The starting design is a 77-residue minibinder of four helices, modelled against FAD synthase from Methanosarcina acetivorans.

Target sequence: MLAGCYPRPGDLLTRVLATGTFDILHPGHVYFLTQARALGDELFVIIARDSNVTHKPKPIVPEEQRLEMVNALGTVDKALLGSEKDMFEPLKEIRPDIIVLGYDQHFDIELLEEELTKRGLPAKVVRVPLSKECPLCSTGAIIKAVLKRYG

Starting binder: MEYTIDNFWKKAKEIFKEAKEKGLSDEELYEKLYKLMEEYAKNFSKSEISFLKYAVSMGSIEMRILLKVIDEVEKKQ

In silico complex, binder last:
Amino acid sequence: MLAGCYPRPGDLLTRVLATGTFDILHPGHVYFLTQARALGDELFVIIARDSNVTHKPKPIVPEEQRLEMVNALGTVDKALLGSEKDMFEPLKEIRPDIIVLGYDQHFDIELLEEELTKRGLPAKVVRVPLSKECPLCSTGAIIKAVLKRYG
Amino acid sequence: MEYTIDNFWKKAKEIFKEAKEKGLSDEELYEKLYKLMEEYAKNFSKSEISFLKYAVSMGSIEMRILLKVIDEVEKKQ
């Protein structure tokens, strides 16, 4: 039975939380997660679930497979699928010290930090400012290359 | 009824459930979520909206339509 909080050895560990889809893994994902892991002692990753509503294209890789792939990365201590029941539950269970945003996540950092503090979940919010330069460093680029060859 | 983020989320889940069960179009889903957010947004501070957007972004891919709704309602304020 899950207790609602992930245990930590004492108060000395810095826990980092990152989020994303992580569809077709590429070096941009690895770079992002490596930068996130460097900010602390353990890295938790929340992976977006597939839609049950059909209006949007699904990721290429199913959610359980995306979870398995991210869990296998050496920089990731724990990966979880997003909650279907309570969108706030992962923050309460994980209680991260640092929340990492990608360069394409445009939340107001100071306002988010303020609200987290009010809710008893204080965390520093850090943006990873640069993507990795590589030939196929987005799911879109990979799909485009496949379609060009086989389309 | 209290206009809180928790209650907003409970009602949003009902709308997503209805959309799945009735096969609502993207436009119908968007419209229902927009009306809900409009009703609740005037009771949310800017920090609460930022928190809501982050929390929604951690969810399923379908939550992207809700994130767009929140952005559009925020622009009107």
């Amino acid at each position: 039975m899950l207790a609602g909080c992930y245990p930590r050895p004492g108060d000395l560990l810095t826990r980092v939380l990152a989020t994303g889809t992580f569809d077709i893994l590429h070096p941009g994902h690895v770079y992002f997660l490596t930068q996130a892991r460097a900010l602390g002692d353990e890295l938790f990753v929340i992976i977006a679930r597939d839609s049950n509503v059909t209006h949007k294209p699904k990721p290429i890789v199913p959610e359980e497979q995306r979870l398995e792939m991210v869990n296998a990365l050496g920089t990731v201590d724990k990966a979880l699928l997003g909650s279907e029941k309570d969108m706030f539950e992962p923050l309460k269970e994980i209680r991260p010290d640092i929340i990492v945003l990608g360069y394409d996540q445009h939340f107001d950092i100071e306002l988010l930090e303020e609200e987290l503090t009010k809710r008893g979940l204080p965390a520093k919010v850090v943006r990873v400012p640069l993507s990795k330069e590589c030939p196929l460093c987005s799911t879109g680029a990979i799909i485009k290359a496949v379609l060009k060859r086989y389309g | 009824m209290e206009y809180t983020i928790d209650n907003f989320w409970k009602k949003a889940k009902e709308i997503f459930k209805e959309a799945k069960e009735k096969g609502l179009s993207d436009e119908e889903l968007y419209e229902k979520l927009y009306k809900l957010m409009e009703e609740y947004a005037k009771n949310f501070s800017k920090s609460e909206i930022s928190f809501l957007k982050y929390a929604v972004s951690m969810g399923s891919i379908e939550m992207r339509i809700l994130l767009k709704v929140i952005d559009e309602v925020e622009k009107k304020q």

The binder's third helix lays Phe51 and Tyr54 into a hydrophobic patch that includes the target's Phe88, Leu91, Phe107 and Leu112. Its first helix rests near target Met87, while its fourth follows the target loop around Arg49. All structures and binding effects here are model predictions, so experiments might show something different.

Each step makes replacements in the reference, the best design so far. Residues belong to the binder unless marked as the target's.

## Step 1: Tyr54 and Ile65

Should changing tyrosine 54 to valine and isoleucine 65 to aspartate be a priority? No, predicted binding falls sharply. Valine still touches target Phe107 and Leu112 but no longer reaches Leu91, Ile99 and Leu101 in the same pocket. Asp65 trades packing against target His55 for a salt bridge to target Lys56, which probably cannot repay the missing ring.

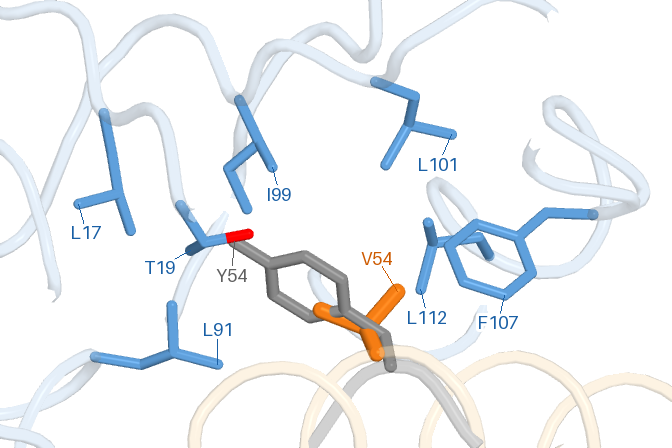
Tyrosine 54 to valine near target Leu91, Ile99 and Phe107, with the old side chain gray, the new one orange and target residues blue. Only one of the repeated predictions is pictured each time, with dashes for its possible hydrogen bonds; some don't hold up in repeat predictions, and the text doesn't count them.

## Step 2: Tyr54 and Glu72

Should we avoid changing tyrosine 54 to phenylalanine and glutamate 72 to aspartate? Not necessarily: the pair is predicted to be about neutral, and the reference stays. Phenylalanine keeps tyrosine's pocket contacts, suggesting that the ring matters more than the hydroxyl. Position 72, in helix 4, has no lasting target contact either way.

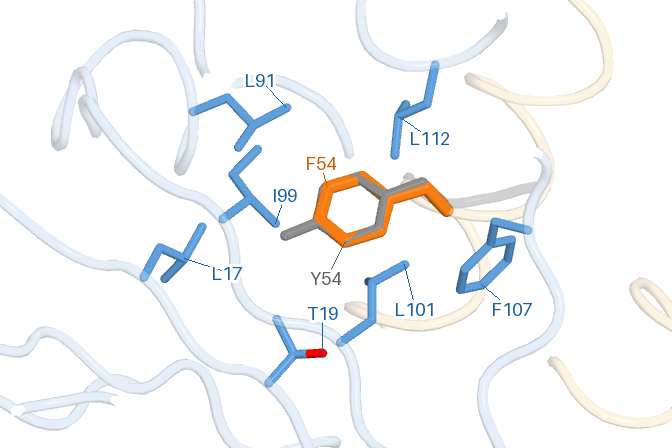
Tyrosine 54 to phenylalanine among target Leu91, Ile99, Leu101 and Phe107.

## Step 3: Leu29 and Lys53

Would leucine 29 to alanine with lysine 53 to glutamate make a stronger or weaker candidate? Weaker, the model suggests. Position 29, in helix 2, loses a glancing contact with target Val53, while Glu53 leans on target Phe107 as lysine did. Glu62 also loses its hydrogen bond to target Ser51, but neither replacement can be singled out.

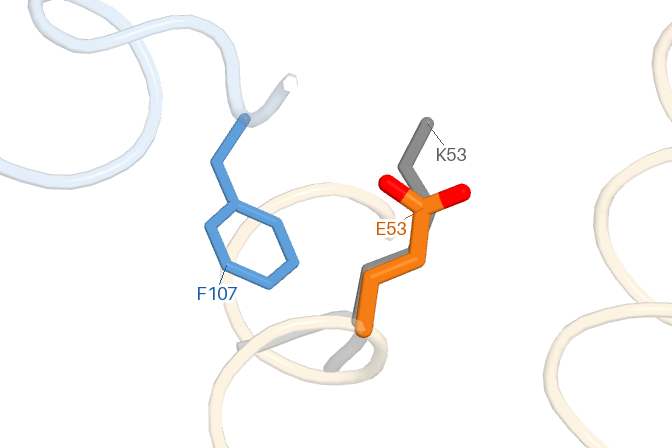
Lysine 53 to glutamate beside target Phe107.

## Step 4: Tyr54 and Ile61

Does tyrosine 54 to phenylalanine with isoleucine 61 to asparagine reduce affinity? No, predicted affinity seems steady, and the reference is unchanged. The ring again fills its pocket. Position 61 still touches target Pro59 and bonds to target Arg49 through backbone atoms, which either amino acid can supply.

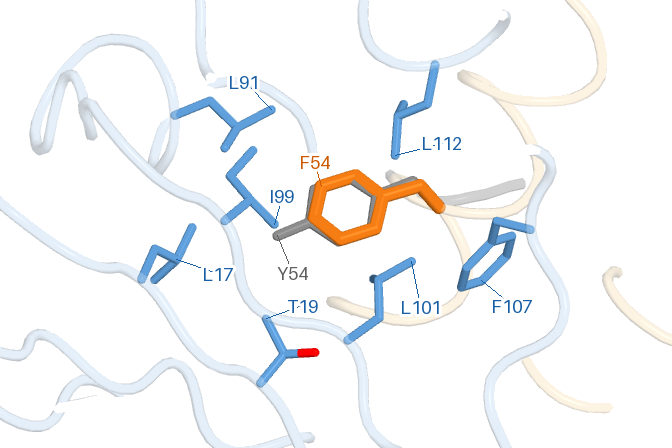
Tyrosine 54 to phenylalanine beside target Leu91, Phe107 and Leu112.

## Step 5: Lys13 and Ser50

Is affinity lost or gained with lysine 13 to tryptophan and serine 50 to aspartate? A large loss is predicted, and the binder can no longer be placed reliably. In the reference, Lys13 and Ser50 hydrogen-bond to the target backbone at Lys85 and Asp108, respectively. Either bond might be disrupted, but the cause remains open.

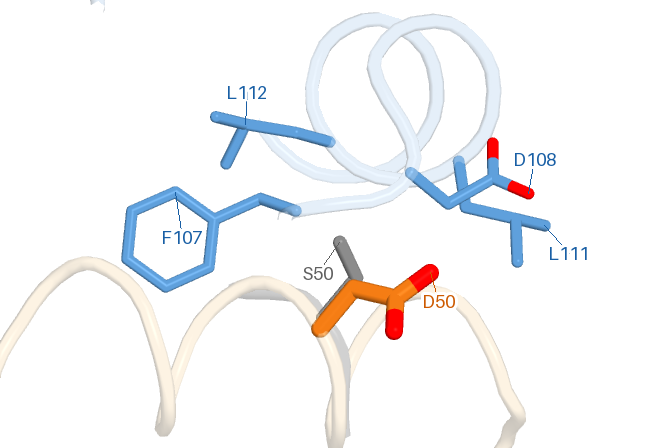
Serine 50 to aspartate, laid onto the reference pose near target Phe107, Asp108 and Leu111.

## Step 6: Phe51 and Arg64

Does phenylalanine 51 to isoleucine with arginine 64 to threonine deserve priority? No, modelled binding falls. Isoleucine keeps most of the ring's neighbours but misses target Leu91, and the short threonine in helix 4 loses arginine's hydrogen bond to target Thr21. Lost reach at either position could explain the decline.

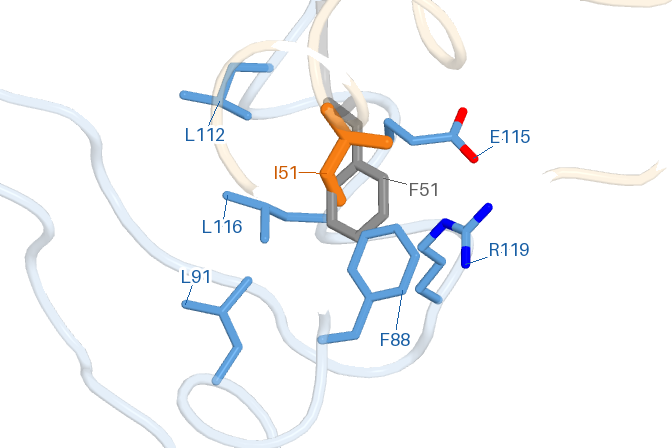
Phenylalanine 51 to isoleucine among target Phe88, Leu91 and Leu116.

## Step 7: Lys13

Should lysine 13 to methionine be avoided? Not necessarily: computed binding is about the same, so the reference stays. The hydrogen bond to the backbone of target Lys85 gives way to a faint touch on target Glu84, suggesting that this bond contributes little in the present pose.

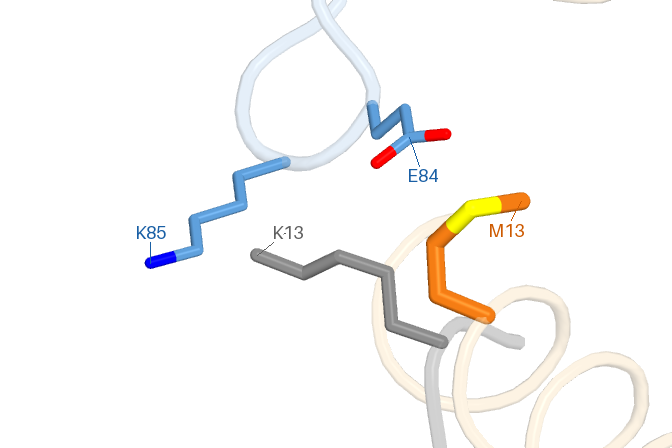
Lysine 13 to methionine beside target Glu84 and Lys85.

## Step 8: Lys42 and Ser50

Is the candidate stronger or weaker with lysine 42 to proline and serine 50 to glutamate? Stronger, by prediction, and both replacements enter the reference. Glu50 keeps serine's bond to the backbone of target Asp108 and its contact with target Leu111, adding packing against target Phe107, Asp108 and Leu112. Its longer side chain plausibly helps, although Pro42, away from the target in helix 2, could act through the binder's shape.

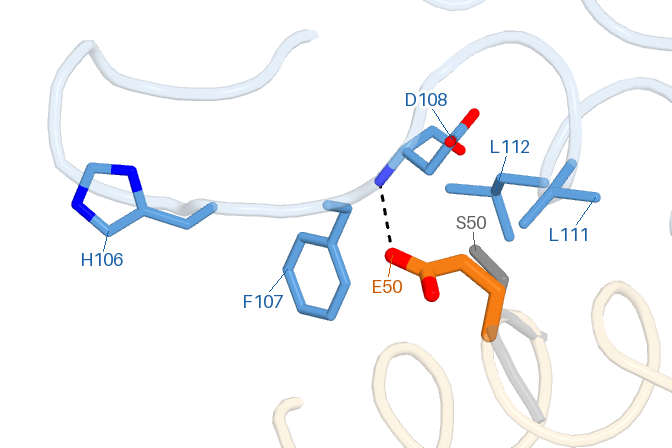
Serine 50 to glutamate beside target Phe107, Asp108, Leu111 and Leu112.

## Step 9: Trp9 and Met58

Does changing tryptophan 9 to asparagine and methionine 58 to threonine reduce affinity? No, predicted affinity increases, and both are carried forward. Where tryptophan rested on target Met87, the small, polar Asn9 also touches target Phe88 and hydrogen-bonds to target Asp86. In the loop after helix 3, Thr58 exchanges target Leu91 for target Ala48 and pairs its backbone with that of target Arg49.

The binder shifts, forming salt bridges from Asp6 to target Arg119 and from Lys13 to target Asp86. The smaller side chains may together permit this new seating.

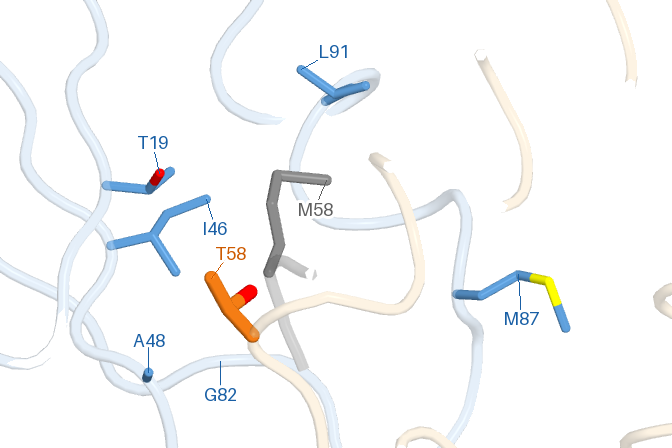
Methionine 58 to threonine near target Thr19, Ile46, Ala48 and Leu91.

## Step 10: Gln77

Does glutamine 77 to leucine lose or gain affinity against the reference? It gains in the model, and Leu77 is kept. Neither side chain makes a lasting target contact from the chain's end. Elsewhere, Lys68 meets target Val53 and Leu52 leaves target Met87, but the contacts do not explain the gain.

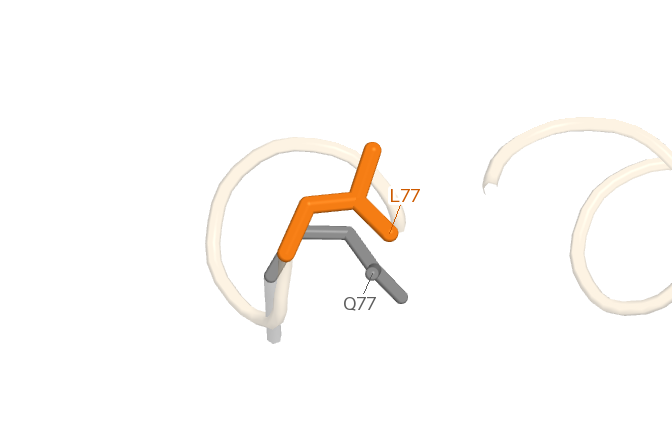
Glutamine 77 to leucine, with no target residue close enough to draw.

## Step 11: Lys13 and Phe51

Should we prioritize lysine 13 to methionine with phenylalanine 51 to leucine? No, binding is expected to fall. Uncharged methionine rests on target Lys85 and gives up the salt bridge to target Asp86, while Leu51 trades target Leu91 for target Leu112. Methionine was tolerated in step 7, before that bridge existed, so the value of Lys13 may depend on the pose.

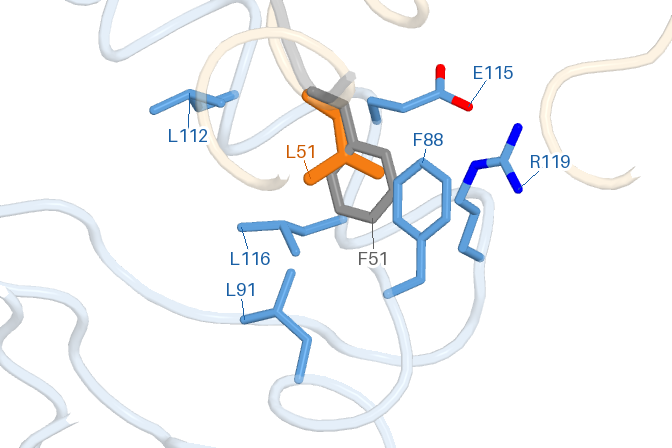
Phenylalanine 51 to leucine among target Phe88, Leu91 and Leu112.

## Step 12: Arg64

Is arginine 64 to glutamine a replacement to avoid? Yes, predicted binding drops steeply, leaving no trustworthy pose. In the reference, Arg64 hydrogen-bonds to the backbone of target Arg49 and lies against target Ser51 and Val53. Glutamine can also donate hydrogen bonds, so arginine's length or charge is probably what this loop needs.

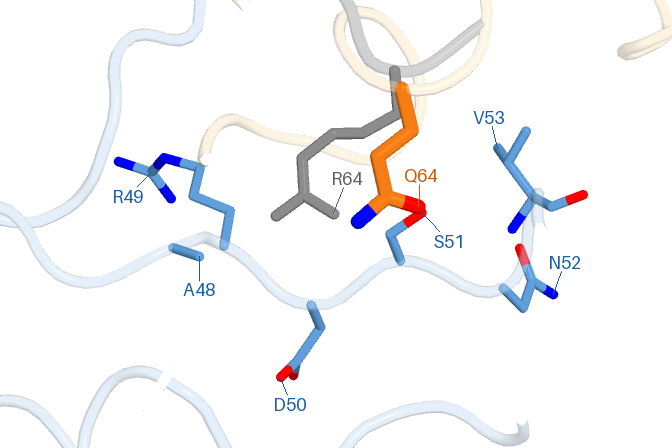
Arginine 64 to glutamine, laid onto the reference pose near target Arg49, Ser51 and Val53.

## Step 13: Ser60

Would serine 60 to glycine give a stronger or weaker candidate? Weaker, according to the model. This loop residue keeps its backbone bond to target Ser83 but stops touching target Glu84, which also loses its salt bridge with binder Lys20. Arg64 loses its bond to target Arg49 too. Glycine's flexibility may loosen the region despite new backbone bonds to target Asn52.

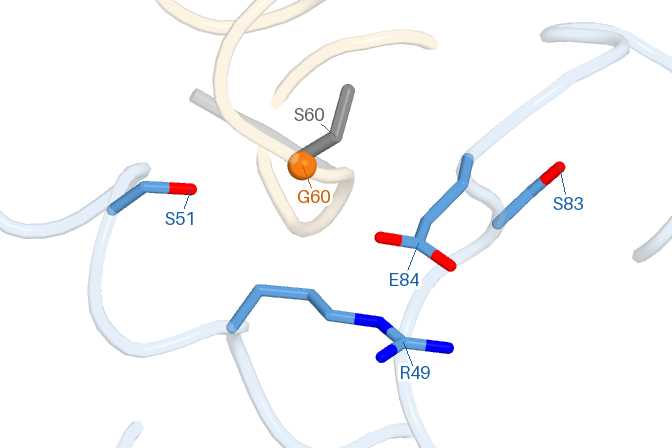
Serine 60 to glycine near target Arg49, Ser51, Ser83 and Glu84.

## Step 14: Asp6 and Ser60

Does aspartate 6 to glutamate with serine 60 to glycine reduce affinity? Yes, computed affinity decreases. Glu6 preserves the salt bridge to target Arg119, while position 60 and Lys20 again part from target Glu84. Glycine is the likelier cause, given its effect alone.

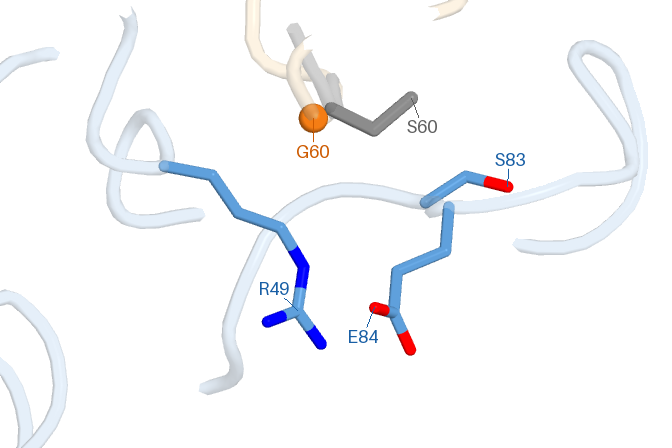
Serine 60 to glycine beside target Arg49, Ser83 and Glu84.

## Step 15: Phe51 and Lys68

Is affinity lost or gained with phenylalanine 51 to leucine and lysine 68 to glutamine? Neither, to judge by the prediction, so the reference holds. Leucine misses target Leu91 but keeps the ring's other contacts, and Gln68 replaces packing on target Val53 with a hydrogen bond to its backbone. Unless that bond masks a cost, leucine is tolerated, which points toward Met13 as the trouble in step 11.

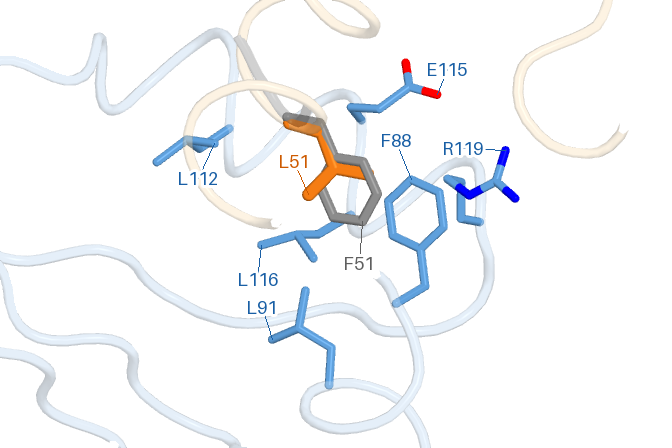
Phenylalanine 51 to leucine near target Phe88, Leu91, Leu116 and Arg119.

## Step 16: Asn9 and Lys53

Should asparagine 9 to leucine with lysine 53 to leucine be high on the list to make? No, predicted binding falls greatly, and the binder's placement becomes uncertain. Lys53 only grazes target Phe107 in the reference, whereas Asn9 makes a hydrogen bond to target Asp86 that leucine's side chain cannot. Position 9 is thus the more plausible cause.

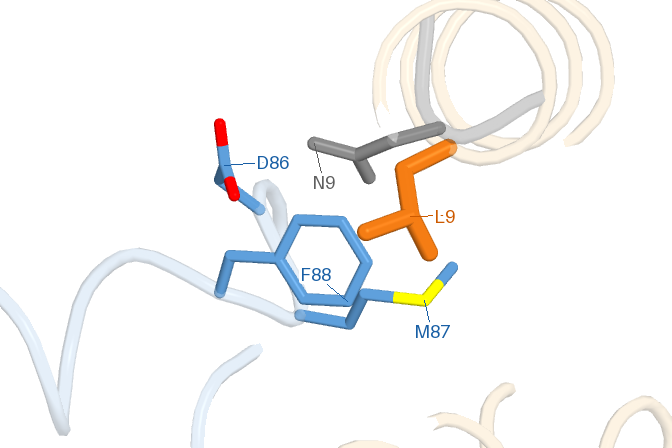
Asparagine 9 to leucine, laid onto the reference pose near target Asp86, Met87 and Phe88.

## Step 17: Asn9 and Ile65

Should we avoid asparagine 9 to histidine with isoleucine 65 to phenylalanine? Yes, modelled binding drops a long way. His9 touches target Asp86 without the hydrogen bond, and position 65 moves from target Val53 to target Thr54. Asp6 and Lys13 lose their salt bridges, suggesting that added bulk at one or both sites unseats helix 1.

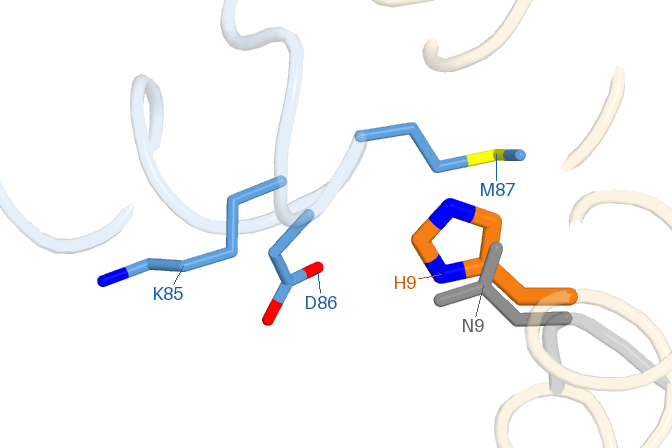
Asparagine 9 to histidine near target Lys85, Asp86 and Met87, with the old binder laid onto the new pose.

## Step 18: Lys53 and Tyr54

Do lysine 53 to tyrosine and tyrosine 54 to valine make a stronger or weaker candidate? Much weaker, the model predicts, with no dependable pose to inspect. In the reference, Tyr54 reaches target Leu91 and Ile99, while Lys53 merely brushes target Phe107. Valine probably underfills the pocket, as in step 1, and a ring next door would point elsewhere around the helix.

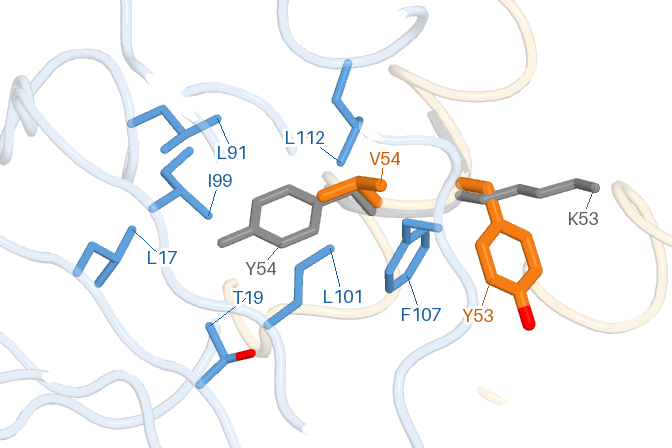
Lysine 53 to tyrosine and tyrosine 54 to valine, laid onto the reference pose near target Leu91, Ile99 and Phe107.

## Step 19: Glu48 and Met63

Does glutamate 48 to asparagine with methionine 63 to glutamine reduce affinity? Yes, predicted affinity declines. In helix 3, Asn48 replaces a like-charge encounter with target Glu115 by a hydrogen bond, which looks helpful. But Met63, in helix 4, lies along the target loop from Ser83 to Met87, and the more polar glutamine only skims it. That lost packing probably outweighs any relief.

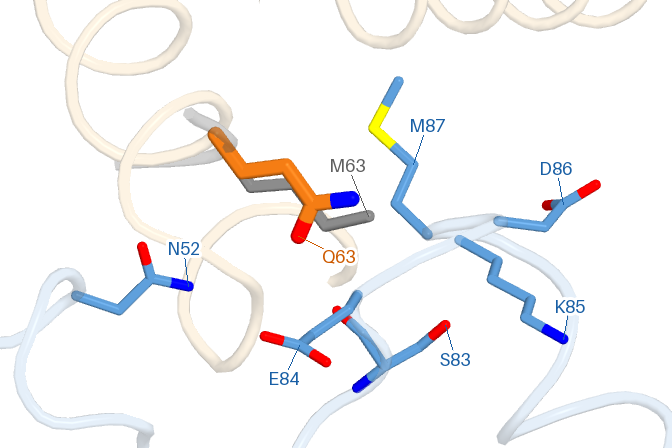
Methionine 63 to glutamine beside the target loop from Ser83 to Met87.

## What the target asks of a binder

The best design is the reference from step 10, carrying Asn9, Pro42, Glu50, Thr58 and Leu77. It is predicted to bind far better than the start, with a confidently modelled interface.

Final binder: MEYTIDNFNKKAKEIFKEAKEKGLSDEELYEKLYKLMEEYAPNFSKSEIEFLKYAVSTGSIEMRILLKVIDEVEKKL

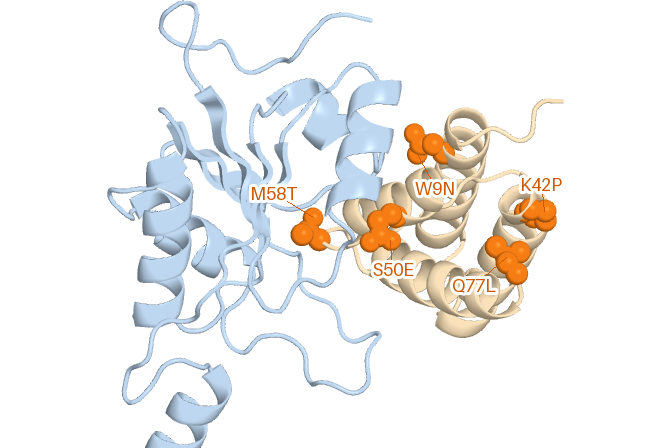
The final complex, with the target pale blue, the binder pale orange and side chains that differ from the start as orange spheres.

On the target's hydrophobic patch, the predictions favor an aromatic ring at binder position 54 and phenylalanine, or perhaps leucine, at 51. Glu50 appears to suit the patch's edge, though it was tested only together with Pro42.

Along the target loop from Ser83 to Met87, they favor a compact hydrogen-bonding Asn9, a positive Lys13, serine at 60 and methionine at 63, with an acidic residue at 6 facing target Arg119 nearby. At the target's Arg49 loop, they favor the long, charged Arg64, alongside Thr58, whose benefit cannot be separated from that of Asn9. Leu77 is favored for reasons the contacts leave unclear.

The predictions argue most directly against glutamine at 64 and glycine at 60. With less certainty, since these came in pairs, they also discourage valine at 54, leucine or histidine at 9, glutamine at 63, and removing the charge at 13 once it pairs with target Asp86.